# Changes to an antibody Fv against a DUF4177 domain-containing protein

The target, a DUF4177 domain-containing protein (its residues carry no prefix): MKYENTYLVFDVTKGPKTIIETLNAYGDEGWLCSSMLNIAGTNIVAFLTRALDEPKTEEKPSKEEEKINKLWSSGE

The starting Fv (heavy chain H: and light chain L:, each numbered sequentially): VH: EVQLLESGGGLVQPGGSLRLSCAASGFSIRIIPMSWVRQAPGKGLEWVSAIEPVSDDTYYADSVKGRFTISRDNSKNTLYLQMNSLRAEDTAVYYCAKGYGTATWFDFWGQGTLVTVSS VL: DIVMTQSPDSLAVSLGERATINCKSSQSLYDSILNANLLAWYQQKPGQPPKLLIYWASTRFSGVPDRFSGSGSGTDFTLTISSLQAEDVAVYYCQQSKTYPLTFGQGTKVEIK

Co-folded model of the target and the binder:
Amino acid sequence: MKYENTYLVFDVTKGPKTIIETLNAYGDEGWLCSSMLNIAGTNIVAFLTRALDEPKTEEKPSKEEEKINKLWSSGE
Amino acid sequence: EVQLLESGGGLVQPGGSLRLSCAASGFSIRIIPMSWVRQAPGKGLEWVSAIEPVSDDTYYADSVKGRFTISRDNSKNTLYLQMNSLRAEDTAVYYCAKGYGTATWFDFWGQGTLVTVSS
Amino acid sequence: DIVMTQSPDSLAVSLGERATINCKSSQSLYDSILNANLLAWYQQKPGQPPKLLIYWASTRFSGVPDRFSGSGSGTDFTLTISSLQAEDVAVYYCQQSKTYPLTFGQGTKVEIK
């Protein structure tokens, strides 16, 4: 699994509404906020990450998965 | 993967109007700063306008303020430039240019669409 | 507005030799929030759109050959082509991305001598 990263810069005076709206828009495109830093008391830098490939999420035991698949395919 | 395709250029008389479109694919213009950059024949590059992601804050070069309007339709993933009160000096190839993250250097550009303003 | 000035306006270089292009900005391009110089370089061949070469003054964009390098900080920047190839014949532009309006240098035409 490879990841790409990007950043956003927010003005602290804008408040959380703009930050949340922006993070939600990025979230809709698959970006997850991984961390935030306050810079010089004037800005917040957010780091976002996104997976480049989407493999199947869960790896299951081969033997158990094969048994289940065999049961489903033979039933009819 | 990333593609930008401009359309809507053509020949128009001074004082006329045109609307340029830039169809984007391979990314969402909703979260990326987008710009129009133009190049007059035989001349250099001139940034024209930008629209920021999410907030839709817009910015314009002084040479086009009050005459041009940048906009986007997120549902169509399409950027627009409405050009009114066109002048001969607006004659140029108009490029759609994609920013990177929140940055305004342009990692991808369209092929451009030619706007010619002449009598 | 930040004025970007390139030198020279044109440059003729023999194949395999070094080409050097300078770019000066009227204000510092250093951004203390990003800890980076907000300067990009583009290559444009006739009849084509520009292509990004370098961002953050010295970071090569993906797929750009190693012979292209950027350097400098503050107000003085340099693009270097270490060994000019025939396909490098183009016009090169610097661009500041620190503040609106975004501005480009006037361009430097690179030719084979």

All structures and binding outcomes here are computer predictions, not measurements.

Trial 1. L:L34W replaced a CDR-L1 leucine that packed against target Y7. The variant complex was predicted to bind less tightly than the baseline, which remained the starting design. No reliable placement emerged for the variant, so the idea that the indole was too bulky for this spot is only a guess.

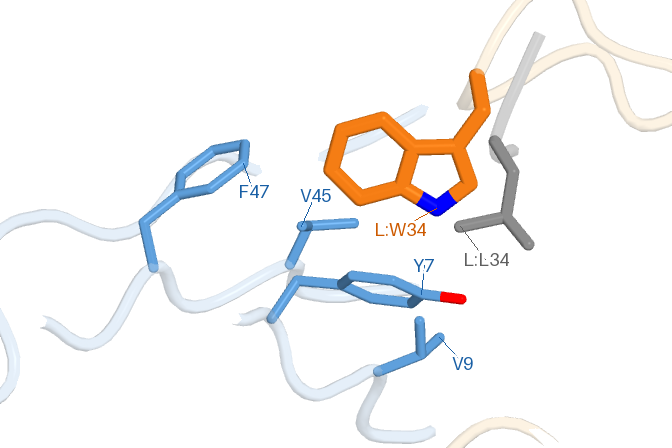
L:L34W overlaid on the earlier design's pose near Y7, V9, V45 and F47, with the old side chain gray, the new one orange and target residues blue. Dashes in these pictures mark polar contacts in a single prediction; the description keeps to bonds found in a majority of the models.

Trial 2. H:T102S changed a CDR-H3 threonine resting on L8, and L:Y30F changed a CDR-L1 tyrosine with no lasting target contact. Predicted binding was on par with the baseline, and neither change was kept. The Fv shifted, H:S102 held on to L8 and hydrogen-bonded to the V9 backbone, and H:Y100 reached T6, while L:F30 stayed clear. The threonine methyl and tyrosine hydroxyl seemed dispensable, unless their effects cancelled.

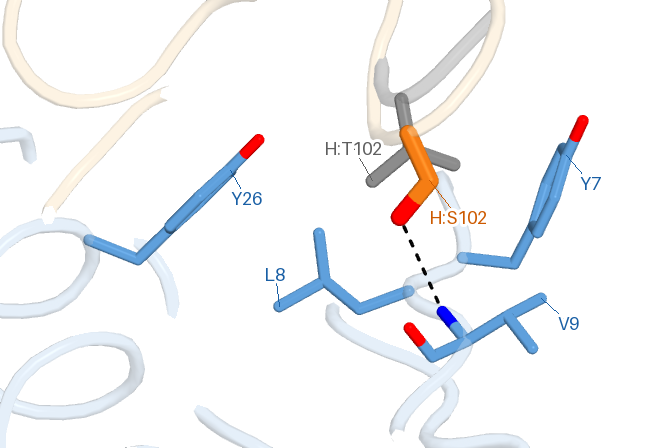
H:T102S with target Y7, L8, V9 and Y26.

Trial 3. H:S55F and H:G101Y put aromatic rings in place of a CDR-H2 serine that made no consistent contact and a CDR-H3 glycine that only grazed T6 and Y26. Modelled binding came out stronger, and the pair entered the baseline. H:F55 lay against T18 and E21 on the target's helix, while H:Y101 packed against T6, Y26 and W31 and hydrogen-bonded to R50. As the Fv shifted, H:T102 gained packing and a hydrogen bond at Y7, and H:R30 lost its packing on D28. Covering unused surface probably helped, though the two rings' contributions cannot be separated.

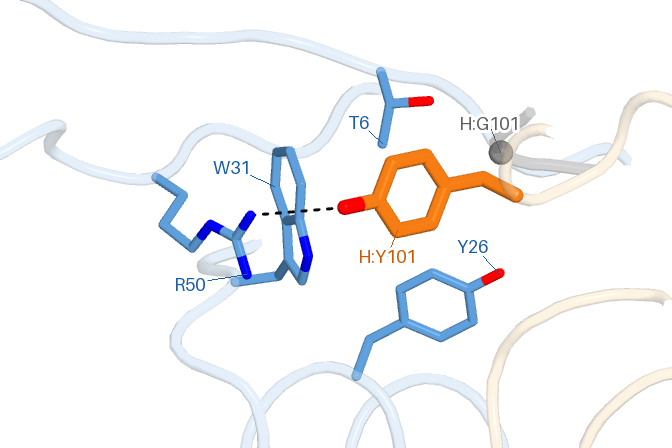
H:G101Y with target T6, Y26, W31 and R50.

Trial 4. H:A103D altered a CDR-H3 alanine that just brushed Y7, and L:S97A a CDR-L3 serine without a stable contact. Following these changes, predicted binding was enhanced, and both were carried forward. H:D103 packed against Y7 and hydrogen-bonded to it, taking over from H:T102. H:Y101 traded its bond to R50 for a hydrogen bond and packing at E4. A carboxylate is a good acceptor for a tyrosine hydroxyl, which makes the aspartate the likelier contributor, but L:A97, still off the target, may have acted indirectly.

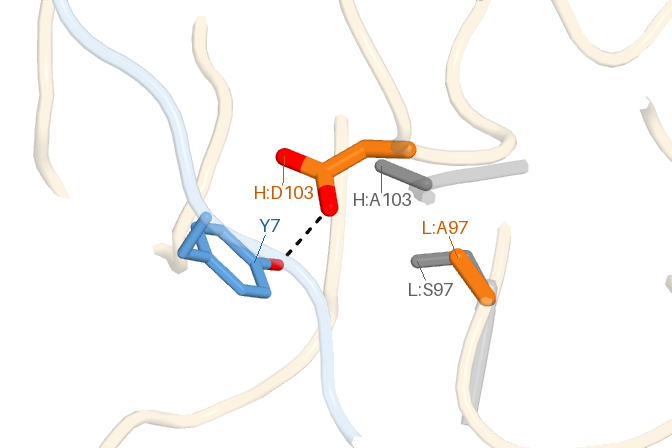
H:A103D and L:S97A with target Y7.

Trial 5. H:Y101R replaced the tyrosine that hydrogen-bonded to E4 and packed against E4, T6 and W31. The model put the interface at about the same strength, so the baseline kept tyrosine. In a shifted complex, the arginine packed against E4 and T6, formed a salt bridge with E4 and hydrogen-bonded to the N5 backbone, and H:T102 also reached T6. These new contacts plausibly made up for the lost packing on W31.

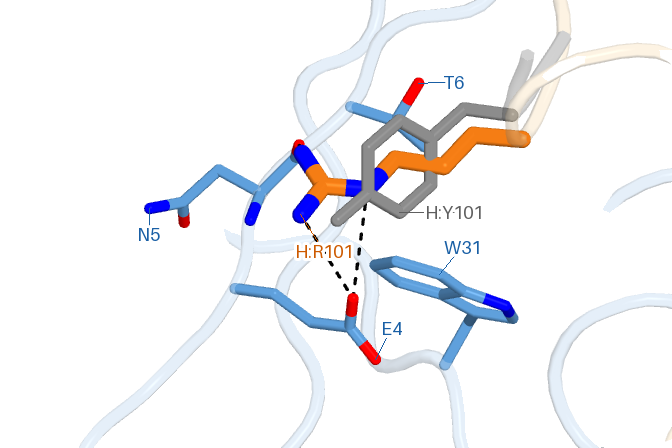
H:Y101R with target E4, N5, T6 and W31.

Trial 6. L:A36G removed the methyl from a CDR-L1 alanine that had no persistent contact with the target. This complex was predicted to bind more tightly and became the baseline. The glycine made no contact either, but the Fv moved and L:W56 in CDR-L2 regained the packing on Y7 it had at the start. Extra room or backbone freedom may have let the light chain settle better.

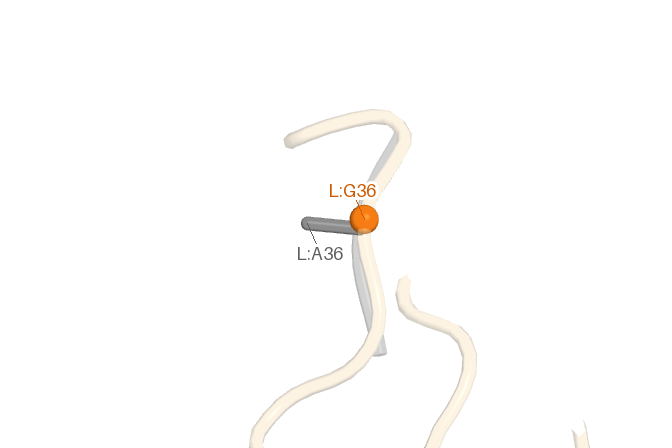
L:A36G, with no target residue near enough to draw.

Trial 7. H:D103G removed the aspartate's packing and hydrogen-bonding side chain from beside Y7, and L:I33T replaced a CDR-L1 isoleucine lying on I39 and N43. Computed binding was much weaker than that of the baseline, and the pair was dropped. H:G103 no longer held the target, whereas L:T33 touched V9, I39 and N43 and hydrogen-bonded to N43. Losing the grip on Y7 is the more obvious explanation, although a polar group beside V9 and I39 could also have been costly.

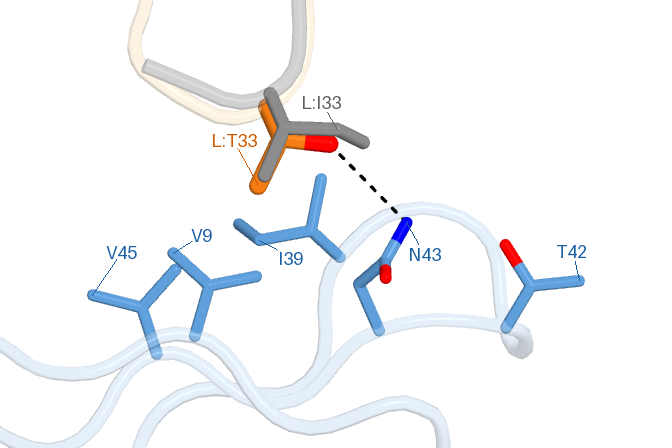
L:I33T with target V9, I39, T42, N43 and V45.

Trial 8. H:R30N changed a CDR-H1 arginine that packed against A25 and formed a salt bridge with D28, while H:D103I changed the aspartate bonded to Y7. Predicted binding came out far weaker, and the baseline stood. H:N30 only skimmed A25, and H:I103 packed against Y7 but could not hydrogen-bond to it. The complex shifted, and H:T102 lost a contact with Y26. Packing alone apparently could not replace the polar interactions, though either loss might have dominated.

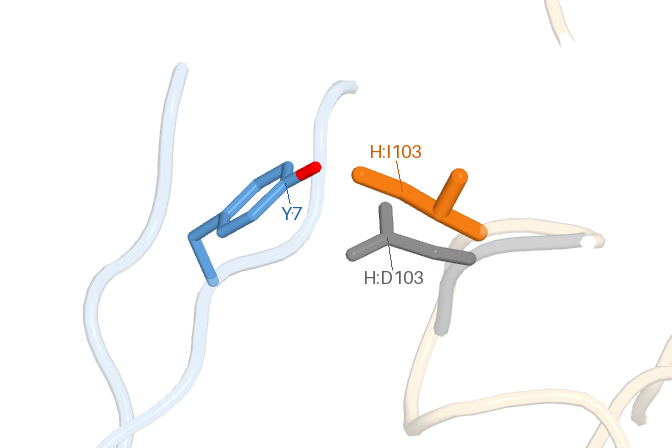
H:D103I with target Y7, the earlier binder overlaid on the new pose.

Trial 9. H:I31V shortened a CDR-H1 isoleucine that packed against A25, Y26 and E29 and hydrogen-bonded to Y26 through its backbone. Alongside it, L:I33N replaced the isoleucine on I39 and N43. Binding was reduced in the prediction, so neither was retained. H:V31 preserved the isoleucine's contacts and H:T102 picked up L8, but L:N33 kept only I39. Both changes removed nonpolar surface, which probably loosened the fit.

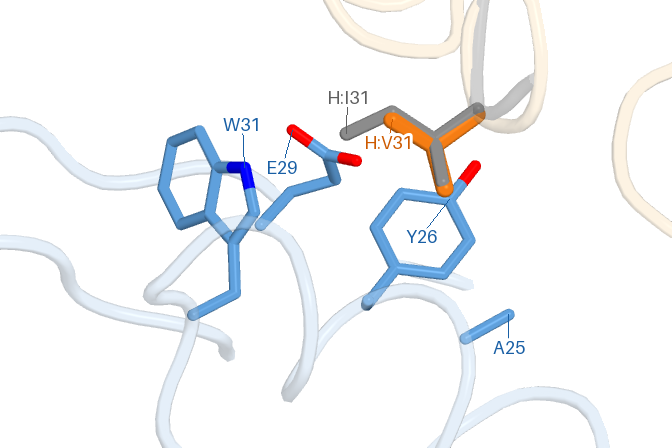
H:I31V with target A25, Y26, E29 and W31.

Trial 10. H:Y100I replaced a CDR-H3 tyrosine that had no regular contact with the target. The model indicated a greatly weakened interface, and the tyrosine stayed. Isoleucine made no contact either, but H:D103 lost its packing on Y7 while H:T102 gained L8. These small differences hardly explain so large a drop. The ring may have supported the loop in a way that a β-branched side chain could not.

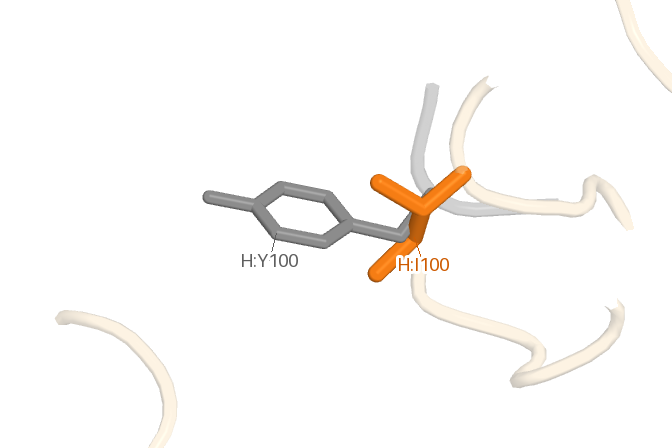
H:Y100I, with no target residue close enough to appear.

Trial 11. H:R30K swapped the arginine at A25 and D28 for another cation, and H:Y101S removed the ring that engaged E4, T6 and W31. The resulting complex was predicted to bind far less tightly than the baseline and was set aside. Lysine kept both the A25 packing and the salt bridge, but serine managed only a hydrogen bond to T6. H:D103 lost its packing on Y7, while L:I33 gained V9. The serine is the likelier cause, since both tyrosine and arginine had been long enough to reach E4 and cover T6.

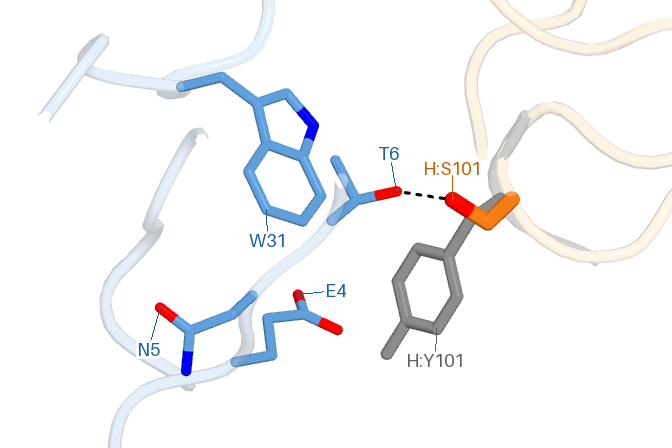
H:Y101S with target E4, N5, T6 and W31.

Trial 12. H:T102G replaced the threonine, by then hydrogen-bonded to the Y7 backbone and packed against Y26. It came with L:D31N, at a CDR-L1 aspartate that did not steadily touch the target. Modelled binding was much weaker than the baseline's, and both were discarded. H:G102 lost the hydrogen bond and only grazed Y26, H:D103 stopped packing on Y7, and L:N31 remained out of contact. Glycine lacks the hydroxyl that serine had preserved and may have loosened the loop, though an indirect cost of L:D31N cannot be excluded.

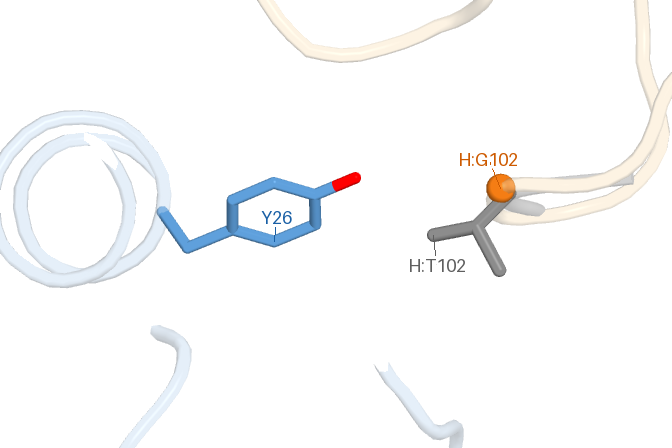
H:T102G with target Y26, the earlier binder overlaid on the new pose.

Trial 13. H:R30E reversed the charge facing D28 and A25, and H:F55L replaced the ring on T18 and E21. With these, predicted binding came out far weaker, leaving the baseline unchanged. Leucine kept the ring's partners, but glutamate lost the salt bridge and scarcely reached A25. H:S28 also lost its hydrogen bond to E29, while H:T102 gained L8. Repulsion from the acidic D28 and E29 is a reasonable inference, although the smaller leucine may have added to the loss.

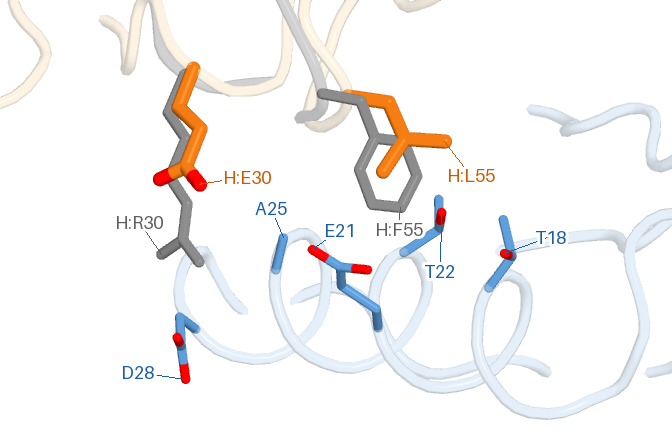
H:F55L and H:R30E with target T18, E21, T22, A25 and D28.

Trial 14. H:T102S returned, this time with the threonine bonded to the Y7 backbone and touching Y26. It was paired with L:L38R, at a CDR-L1 leucine with no sustained target contact. Predicted binding was enhanced, and this variant became the baseline. Serine kept the backbone bond but gave up Y26. L:R38 made no contact itself, yet L:L34 gained packing on V9 and V45, and L:W56 hydrogen-bonded to Y7. H:T102S had brought no gain in trial 2, so the arginine may have helped seat the light chain, but the background and partner change differed there.

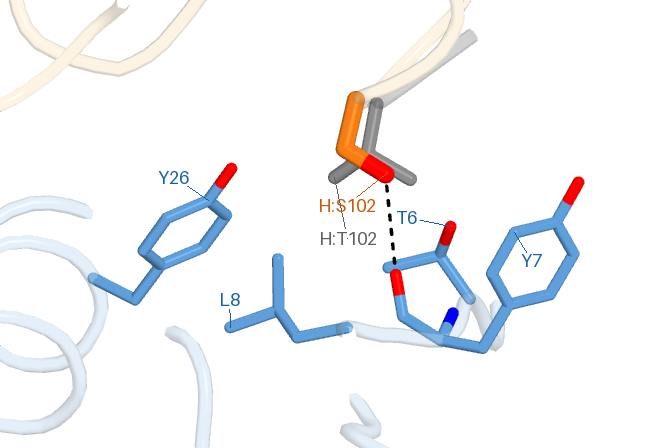
H:T102S with target T6, Y7, L8 and Y26.

Trial 15. H:F55Y added a hydroxyl to the ring on T18 and E21, and H:D103R put a long cation in place of the aspartate at Y7. The model had the interface weakening sharply, and neither change was adopted. The Fv bound in a different orientation, with H:Y55 against F10, D11, K14 and T18 and hydrogen-bonded to the D11 backbone, and H:R103 against S62. Arginine probably could not fill the aspartate's role, but so broad a rearrangement cannot be pinned on one change.

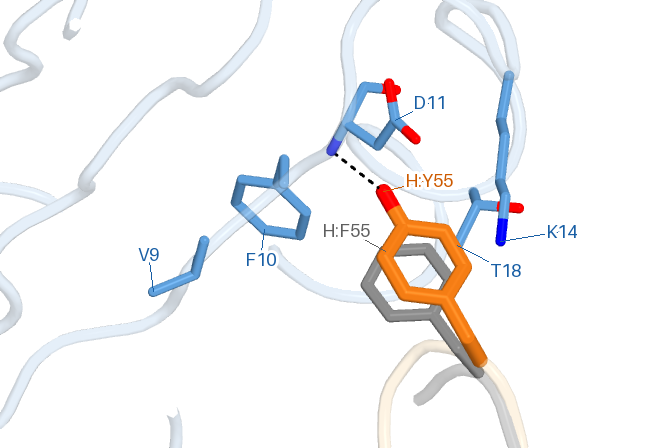
H:F55Y with target V9, F10, D11, K14 and T18, the earlier binder overlaid on the new pose.

Trial 16. H:Y101H shrank the ring that hydrogen-bonded to E4 and packed against T6 and W31, while H:D103E lengthened the acid at Y7. This complex was predicted to bind less tightly, and the baseline was retained. Histidine kept T6 and W31 but lost E4, and glutamate preserved both the packing and the hydrogen bond at Y7. The shorter reach of histidine is the simplest explanation, though the more flexible glutamate may also have had a cost.

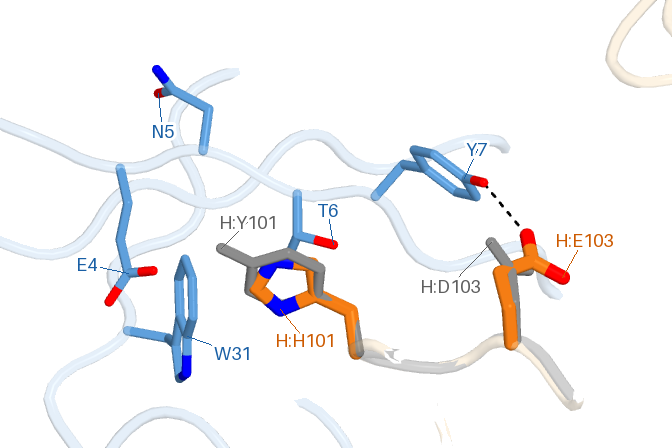
H:Y101H and H:D103E with target E4, N5, T6, Y7 and W31.

The best design was that of trial 14, carrying H:S55F, H:G101Y, H:T102S, H:A103D, L:A36G, L:L38R and L:S97A. Its interface was modelled with confidence, and it was predicted to bind far better than the starting Fv.

Its sequence: VH: EVQLLESGGGLVQPGGSLRLSCAASGFSIRIIPMSWVRQAPGKGLEWVSAIEPVFDDTYYADSVKGRFTISRDNSKNTLYLQMNSLRAEDTAVYYCAKGYYSDTWFDFWGQGTLVTVSS VL: DIVMTQSPDSLAVSLGERATINCKSSQSLYDSILNGNRLAWYQQKPGQPPKLLIYWASTRFSGVPDRFSGSGSGTDFTLTISSLQAEDVAVYYCQQAKTYPLTFGQGTKVEIK

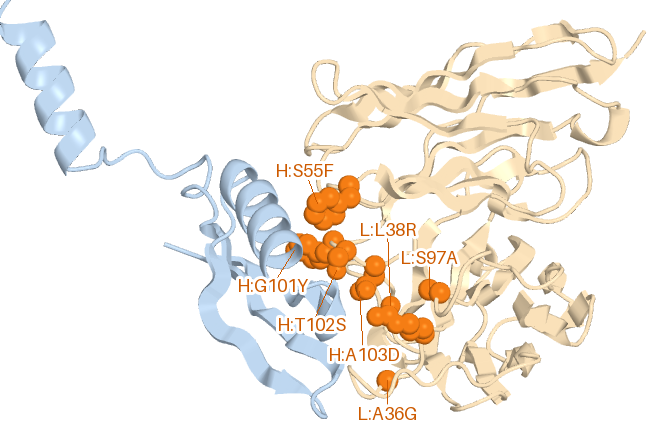
The whole final complex, with the target pale blue, the binder pale orange and side chains that differ from the start as orange spheres.

The predictions favored a binder that held both the target's N-terminal strand and its helix, although paired changes leave many individual preferences inferred. On the strand, Y7 was the hub. It was best met by a small hydroxyl side chain at H:102 for its backbone, aspartate at H:103, and the nearby L:L34 and L:W56. H:101 needed a long side chain able to cover T6 and bond to E4, either tyrosine or arginine. Aliphatic residues at L:33 and L:34 suited the patch formed by V9, I39 and V45.

On the helix, the predictions favored a cation at H:30 opposite D28, serine at H:28 beside E29, isoleucine at H:31 against A25 and Y26, and nonpolar cover for T18, E21 and T22 from H:V54 and H:F55. They argued against a neutral or acidic residue at H:30, a short one at H:101, glycine at H:102, loss of the acid at H:103, polar residues at L:33 and tryptophan at L:34. Positions without direct contact mattered too, with the model preferring glycine to alanine at L:36 and tyrosine to isoleucine at H:100.